# Side-chain replacements in a minibinder for a CopY family repressor

A protein surface that mixes greasy side chains, charges and backbone polar groups poses a chemical problem: a binder must cover the nonpolar parts without stranding the polar ones away from water. The site considered here, on a bacterial transcriptional repressor of the CopY family, spreads this mixture over helices, strands and loops. Every structure and outcome below is computed, and none is measured.

Target sequence: MRFFSQYAGLQMPSSSRSTPNELPLPTGAELDILAVLWRLGVATVRSVHDQIGKGRAYTTTMKQMQLMTEKGLLIRSERFGSHVYEPALPKEQTQTQIAGDLLQRAFEGSAKSLLLGALSAQAASPAELAEIHKMIGNFQRGKRKSS

Starting minibinder, 81 residues: STDYEGMSPRELRRVLREFKRAIQRAAGDEDAVKDPKNPAGRDYRILNFMLRDLEGATDPEERRRLKRQLAAALAEVEAAQ

The two are predicted to dock like this:
Amino acid sequence: MRFFSQYAGLQMPSSSRSTPNELPLPTGAELDILAVLWRLGVATVRSVHDQIGKGRAYTTTMKQMQLMTEKGLLIRSERFGSHVYEPALPKEQTQTQIAGDLLQRAFEGSAKSLLLGALSAQAASPAELAEIHKMIGNFQRGKRKSS
Amino acid sequence: STDYEGMSPRELRRVLREFKRAIQRAAGDEDAVKDPKNPAGRDYRILNFMLRDLEGATDPEERRRLKRQLAAALAEVEAAQ
Repeated sequence: MRFFSQYAGLQMPSSSRSTPNELPLPTGAELDILAVLWRLGVATVRSVHDQIGKGRAYTTTMKQMQLMTEKGLLIRSERFGSHVYEPALPKEQTQTQIAGDLLQRAFEGSAKSLLLGALSAQAASPAELAEIHKMIGNFQRGKRKSS
Repeated sequence: STDYEGMSPRELRRVLREFKRAIQRAAGDEDAVKDPKNPAGRDYRILNFMLRDLEGATDPEERRRLKRQLAAALAEVEAAQ
């Protein structure tokens, strides 16, 4: 930490903290759509709607996906005569953006506090805790767990 | 040369399974069909959704339209190979 602070002592303006990210963070409803698309990959509005469930009108799902495309959260393309949609960012990048926003806004930059909060909000099994421990060890050594 | 429009949904499912296997073999990776950067995998996923739409359609006119669309898509992919 002190080593990094020495290099961070360069004269950089601090006002950039309020600069918007390139993409807006998804809302809860938008995350529901993204979660379906992360599982399906590229899909039509029909396929996404069928996965979200029967409590929502097809036109509501269609409108949401069009708006998400306009916001840059989805990419719409045409293939085989149909409009198809996919996430603009990989799942992990969106998850990192959400975690980073939470760290700044609610946890004062403390990854420890965020992790404790997540584990307190929902208990993890002993097996999941062991995997998390291994992942932390691999991350410190610069290795990544295979996806 | 292949008459996809004359095939049953079951026969079309077999064609898609063979396409999936070809993609996996070419990449040396069973997960190649899920890779967003693999164009053939992306096409496989779209074709698979089109077949599921055909399998779920109950209106005979809609089924015929969906079948023509899927058959044309398969012919396009075949011609690009």

The mutants form a ranked series. Each is made from, and compared with, the working design, meaning the best so far. Replacements are always in the binder, and target residues are identified as such.

## A73L

A73, in the binder's third helix, rests against target loop residue F80. Is A73L likely to make the binder stickier toward the target?

No, likely far less sticky, so alanine stays. The mutant cannot be placed reliably on the target, perhaps because leucine needs more room than this spot offers.

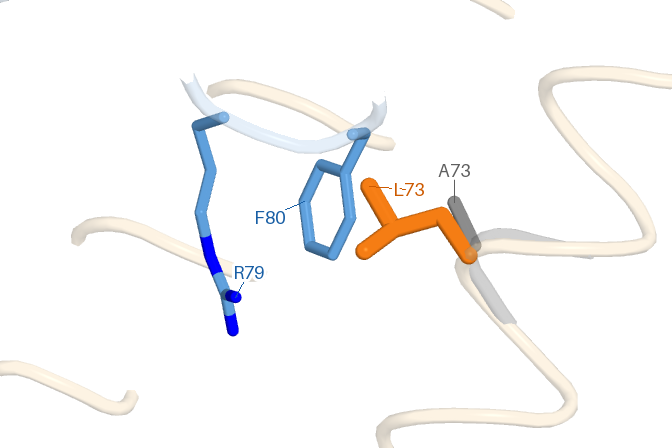
A73L overlaid on the working design's pose near target R79 and F80, with the old side chain gray, the new one orange and target residues blue. Throughout, dashed lines are the polar contacts of just the one model drawn; a bond that most other predictions lack is treated as absent in the text.

## D43N and A73I

D43, in the binder's second helix, forms a salt bridge with target R79 and, like A73, touches target F80. If the binder carried D43N and A73I, would binding get stronger?

No, it is predicted to weaken greatly, and neither replacement is kept. No dependable binding arrangement emerges. Lost charge pairing, crowding by isoleucine or both could be responsible.

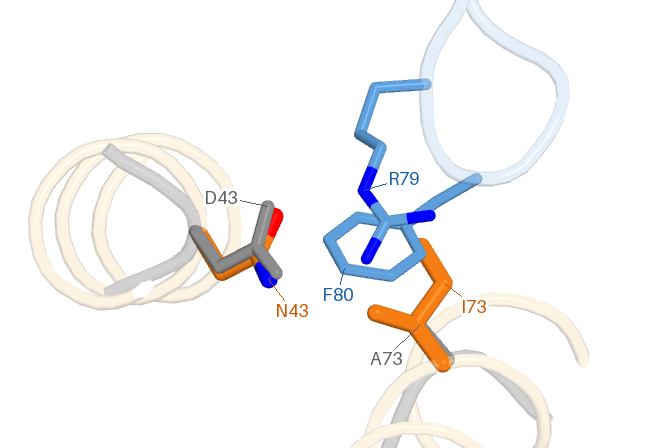
D43N and A73I overlaid on the working design's pose, with target R79 and F80.

## F49Q

F49, in the second helix, lies against target L40, A43 and S47. Would F49Q make the binder better?

Probably, yes, and it enters the working design. Glutamine still touches target A43 and S47, and trades the contact with target L40 for a hydrogen bond to the backbone of target V42. An amide seems to suit this loop's polar backbone better than a nonpolar ring.

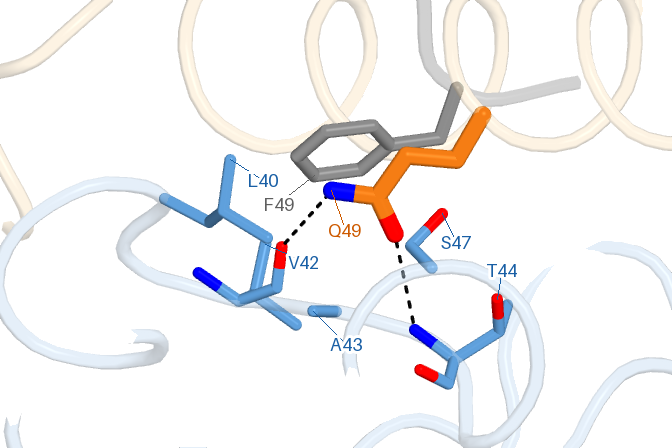
F49Q with target L40, V42, A43, T44 and S47.

## I46L

I46, in the second helix, nestles among target V42, R79, F80 and V84. Which word fits the I46L mutant's predicted binding: stronger or weaker?

Stronger, so leucine is carried forward. It touches the same residues, and the contacts alone do not explain the gain. Branching farther from the backbone may fit better, and leucine generally favors helices more than isoleucine does.

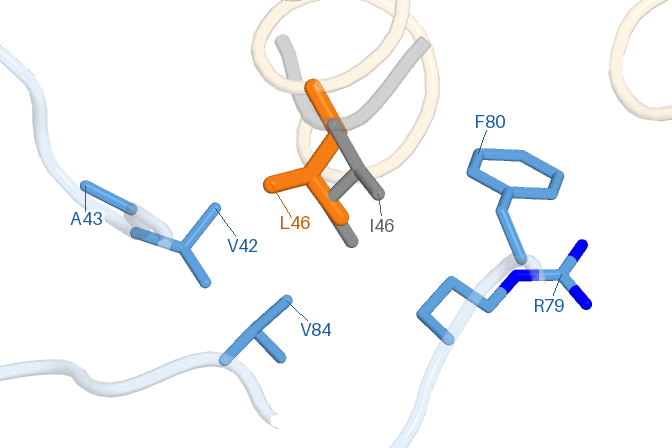
I46L among target V42, A43, R79, F80 and V84.

## A73M

Binder A73 still sits against target F80. Is the expected effect of A73M on affinity enhancing, neutral or detrimental?

Severely detrimental, and alanine remains. The mutant has no trustworthy bound position. Flexible methionine fares as badly as leucine, which suggests that size is the obstacle.

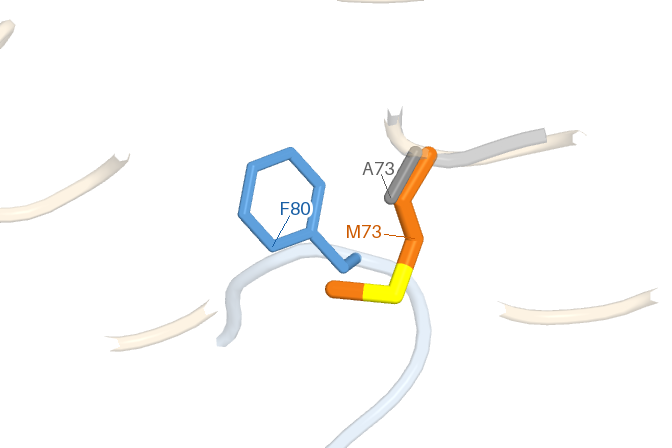
A73M overlaid on the working design's pose beside target F80.

## R45M and D53E

In the second helix, R45 grazes target L40, G41 and V42, while D53 lies near the like-charged target D50. Do R45M and D53E improve complementarity at the interface?

Yes, modelled binding improves, and both join the working design. M45 settles against target L40, and E53 against target R46. The binder shifts, and its Q49 gains a hydrogen bond to the backbone of target T44. Binder R42 loses its hydrogen bond to target S77, binder E62 loses its salt bridge to target R46, and binder R65 no longer lies near that same positive charge. Better nonpolar contact and reduced repulsion may both help, but neither replacement can be credited alone.

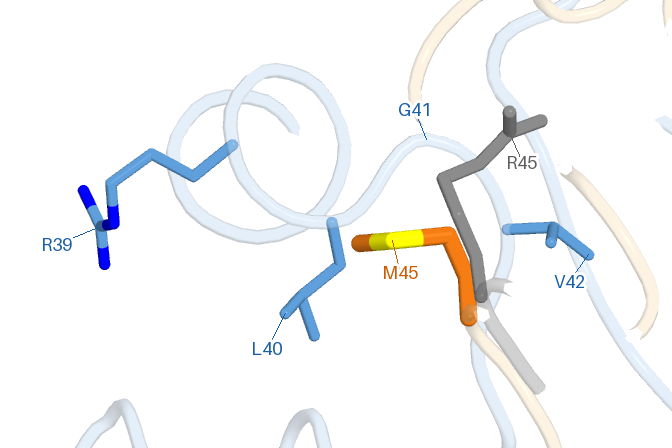
R45M with target R39, L40, G41 and V42.

## R42A

R42, in the second helix, touches target V42 and forms a salt bridge with target strand residue E86. Is R42A likely to make the binder stickier?

No, likely less sticky, so arginine stays. The binder moves, and alanine only brushes target V42. The missing charge pair and reduced packing probably account for the decline.

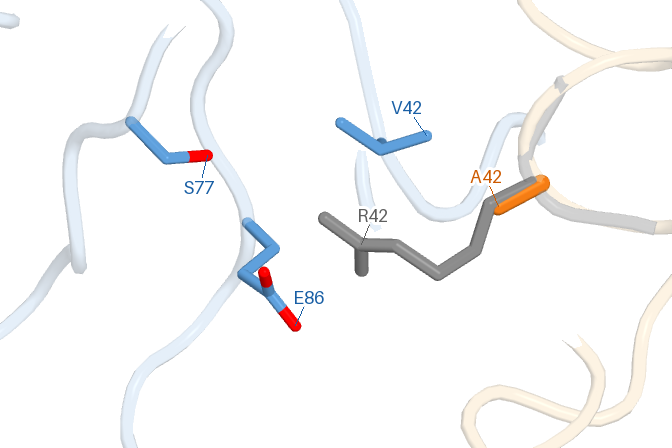
R42A with target V42, S77 and E86.

## Q49M

Binder Q49 now hydrogen-bonds to target S47 and the backbone of target V42 and T44, while touching target A43 and S47. If the binder carried Q49M, would binding get stronger?

No, it is expected to weaken instead, and glutamine is retained. Methionine contacts target L40, A43 and S47, but this packing apparently cannot repay the lost hydrogen bonds.

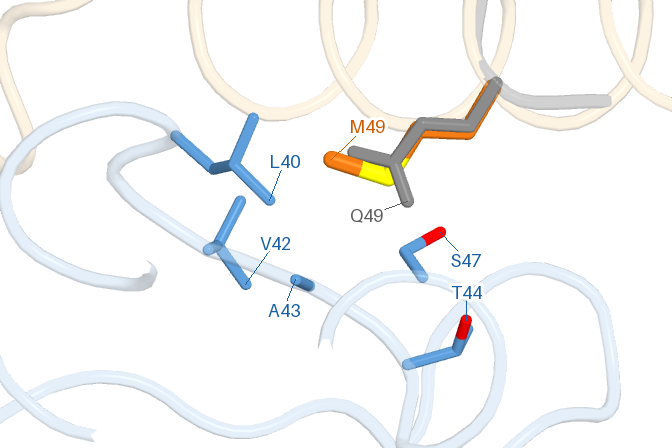
Q49M near target L40, A43 and S47, with the earlier binder overlaid on the new pose.

## K37D and Q49V

K37, in a binder loop, has no lasting target contact, whereas Q49 hydrogen-bonds to target V42, T44 and S47. Would K37D with Q49V make the binder better?

Probably not; it looks far worse, and the pair is dropped. D37 makes no steady contact either, and V49 reaches only target A43. The binder shifts, separating its M45 from target L40. Losing the amide is a plausible cause, though the charge reversal may contribute.

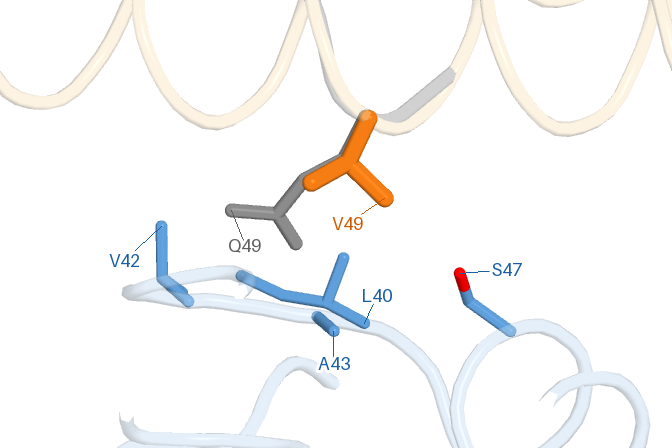
Q49V near target L40, V42, A43 and S47, with the earlier binder overlaid on the new pose.

## R42H and D43E

Binder R42 and D43 form salt bridges with target E86 and R79, respectively. Is predicted binding stronger or weaker with R42H and D43E?

Much weaker, so the working design stands. H42 touches target V42 but forms no salt bridge, while E43 keeps its contacts with target R79 and F80. The binder repositions, and its E53 leaves target R46. The lost bridge may matter, as may glutamate's extra length.

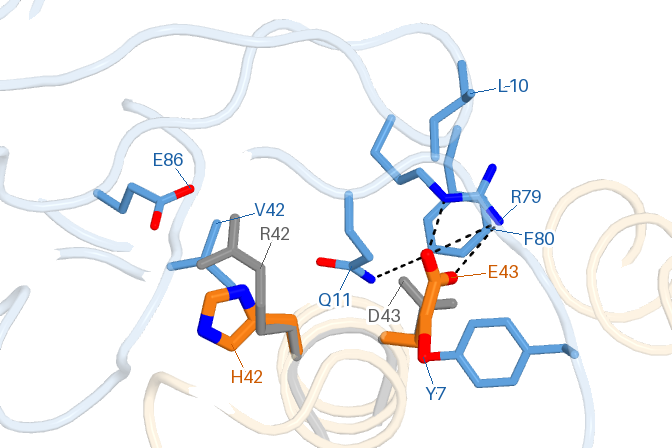
R42H and D43E near target V42, R79, F80 and E86, with the earlier binder overlaid on the new pose.

## R42M and L47F

Binder R42 pairs with target E86, and L47, also in the second helix, leans on target F80. Are R42M and L47F together expected to be enhancing, neutral or detrimental for affinity?

Detrimental, and neither is adopted. M42 still meets target V42, and F47 meets target F80, but the salt bridge disappears. This fits a need for positive charge at binder position 42, although the ring's own effect is unresolved.

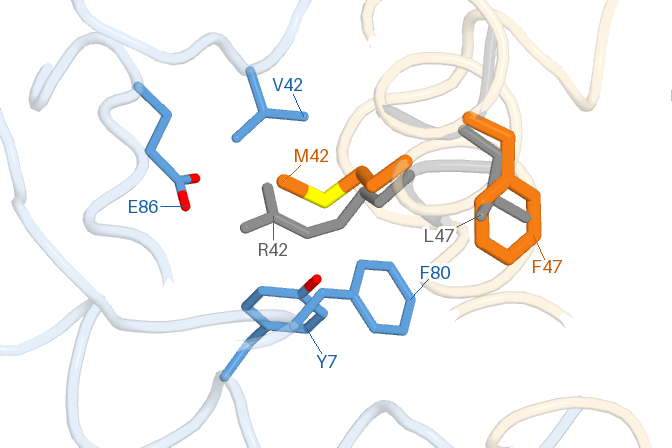
R42M and L47F near target V42, F80 and E86, with the earlier binder overlaid on the new pose.

## D43I and L47M

Binder D43 pairs with target R79, and both D43 and L47 touch target F80. Do D43I and L47M improve complementarity?

No, computed binding worsens sharply, and both are set aside. No reliable complex is predicted. Isoleucine cannot offset the charge of target R79, a possible cause that cannot be separated from methionine's effect.

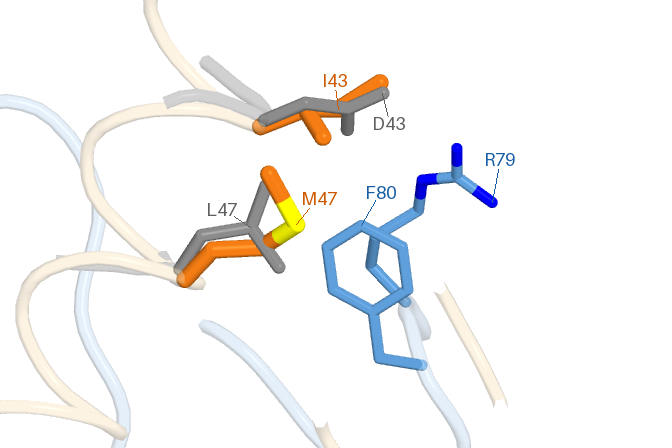
D43I and L47M overlaid on the working design's pose, with target R79 and F80.

## L46F

Binder L46 sits among target V42, R79, F80 and V84. Is L46F likely to make the binder stickier?

No, likely far less sticky, so leucine stays. The ring keeps target R79, F80 and V84, loses target V42 and reaches target T44 and S82. It may be too bulky to seat well, pressing toward polar neighbors instead.

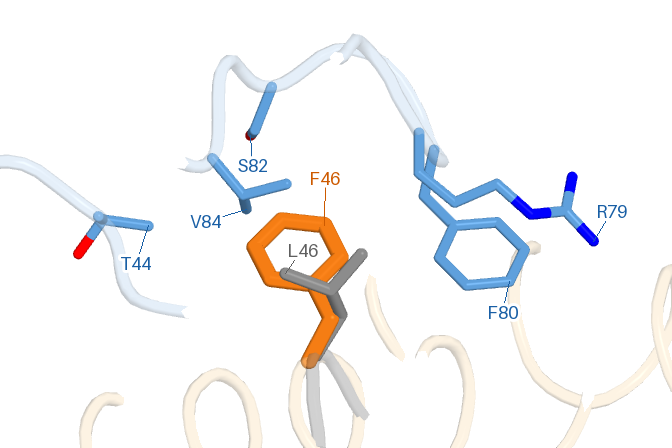
L46F near target T44, R79, F80, S82 and V84, with the earlier binder overlaid on the new pose.

## V77T

V77, in the third helix, rests on target F80. If the binder carried V77T, would binding get stronger?

No, predicted binding stays about the same, and valine is kept. Threonine only skims target F80, suggesting that this contact contributes little.

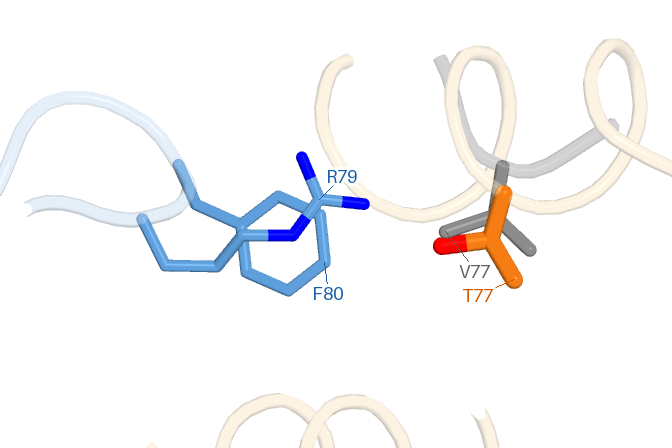
V77T with target R79 and F80.

## M50V

M50, in the second helix, makes only glancing contact with target F80 in the working design. Would M50V make the binder better?

Probably not; it looks unchanged, and methionine stays. Valine has no persistent target contact, but the binder shifts and its Q69 gains hydrogen bonds to target S82 and the backbone of target F80. These changes may be minor or may cancel.

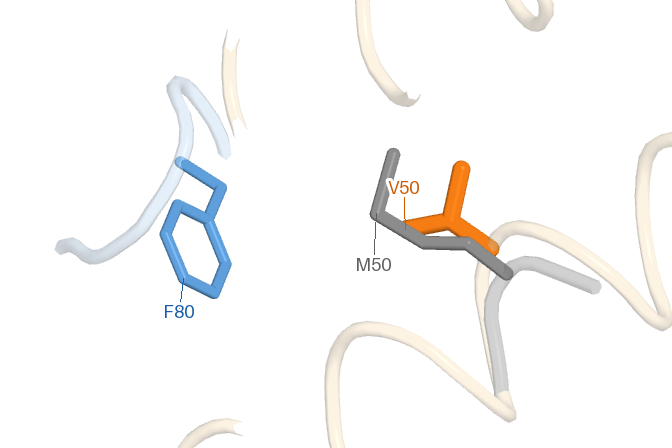
M50V with target F80.

## E76Q

E76, in the third helix, forms a salt bridge with target R79 and touches target F80. Which describes modelled binding with E76Q: stronger or weaker?

Neither; it is about equal, and glutamate remains. The binder moves, and glutamine keeps the contact with target F80 without the salt bridge. Binder D43 may be partner enough for target R79.

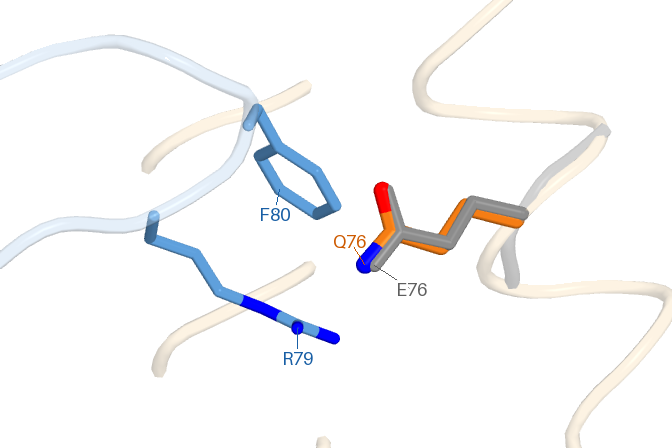
E76Q with target R79 and F80.

## L46I and Q49I

Binder L46 contacts target V42, R79, F80 and V84, while Q49 hydrogen-bonds to target V42, T44 and S47. Is the predicted effect of L46I with Q49I on affinity enhancing, neutral or detrimental?

Detrimental, so neither is carried forward. I46 keeps the same neighbors, but I49 touches only target A43. As the binder shifts, its M45 moves from target L40 to target V42, and its R42 and E53 gain hydrogen bonds to target S77 and T44, respectively. These gains apparently fail to offset giving up both leucine and the amide.

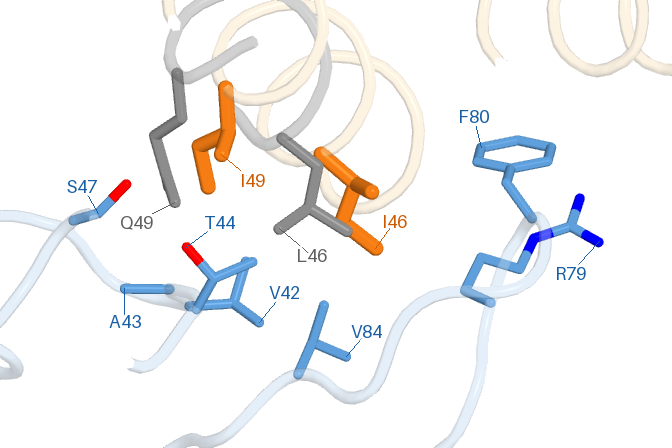
L46I and Q49I with target V42, A43, T44, S47, R79, F80 and V84.

## The resulting design

The best design of the series carries R45M, I46L, F49Q and D53E. It ranks far above the start, and its interface is predicted with confidence.

Final sequence: STDYEGMSPRELRRVLREFKRAIQRAAGDEDAVKDPKNPAGRDYMLLNQMLRELEGATDPEERRRLKRQLAAALAEVEAAQ

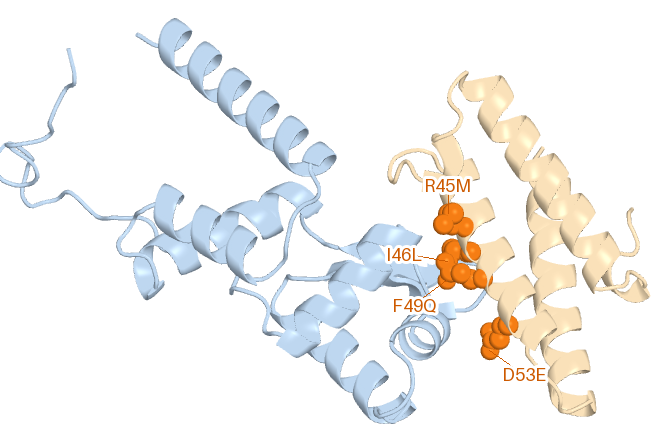
The whole final complex, with the target pale blue, the binder pale orange and side chains that differ from the start as orange spheres.

## What this target wants from a binder

The predictions favor an interface carried mainly by the binder's second helix. Leucine at position 46 suits the patch formed by target V42, R79, F80 and V84, and glutamine at 49 supplies hydrogen bonds to target S47 and the nearby loop backbone. Arginine at 42 pairs with target E86. Aspartate at 43 pairs with target R79, though its support comes only from double mutants. Methionine at 45 and glutamate at 53 are favored together, against target L40 and R46.

On the third helix, the predictions favor a small alanine at 73, facing target F80. Binder positions 50, 76 and 77 tolerate the replacements tried. The changes to avoid are added bulk at 73, phenylalanine at 46, nonpolar side chains at 49 and loss of the arginine at 42.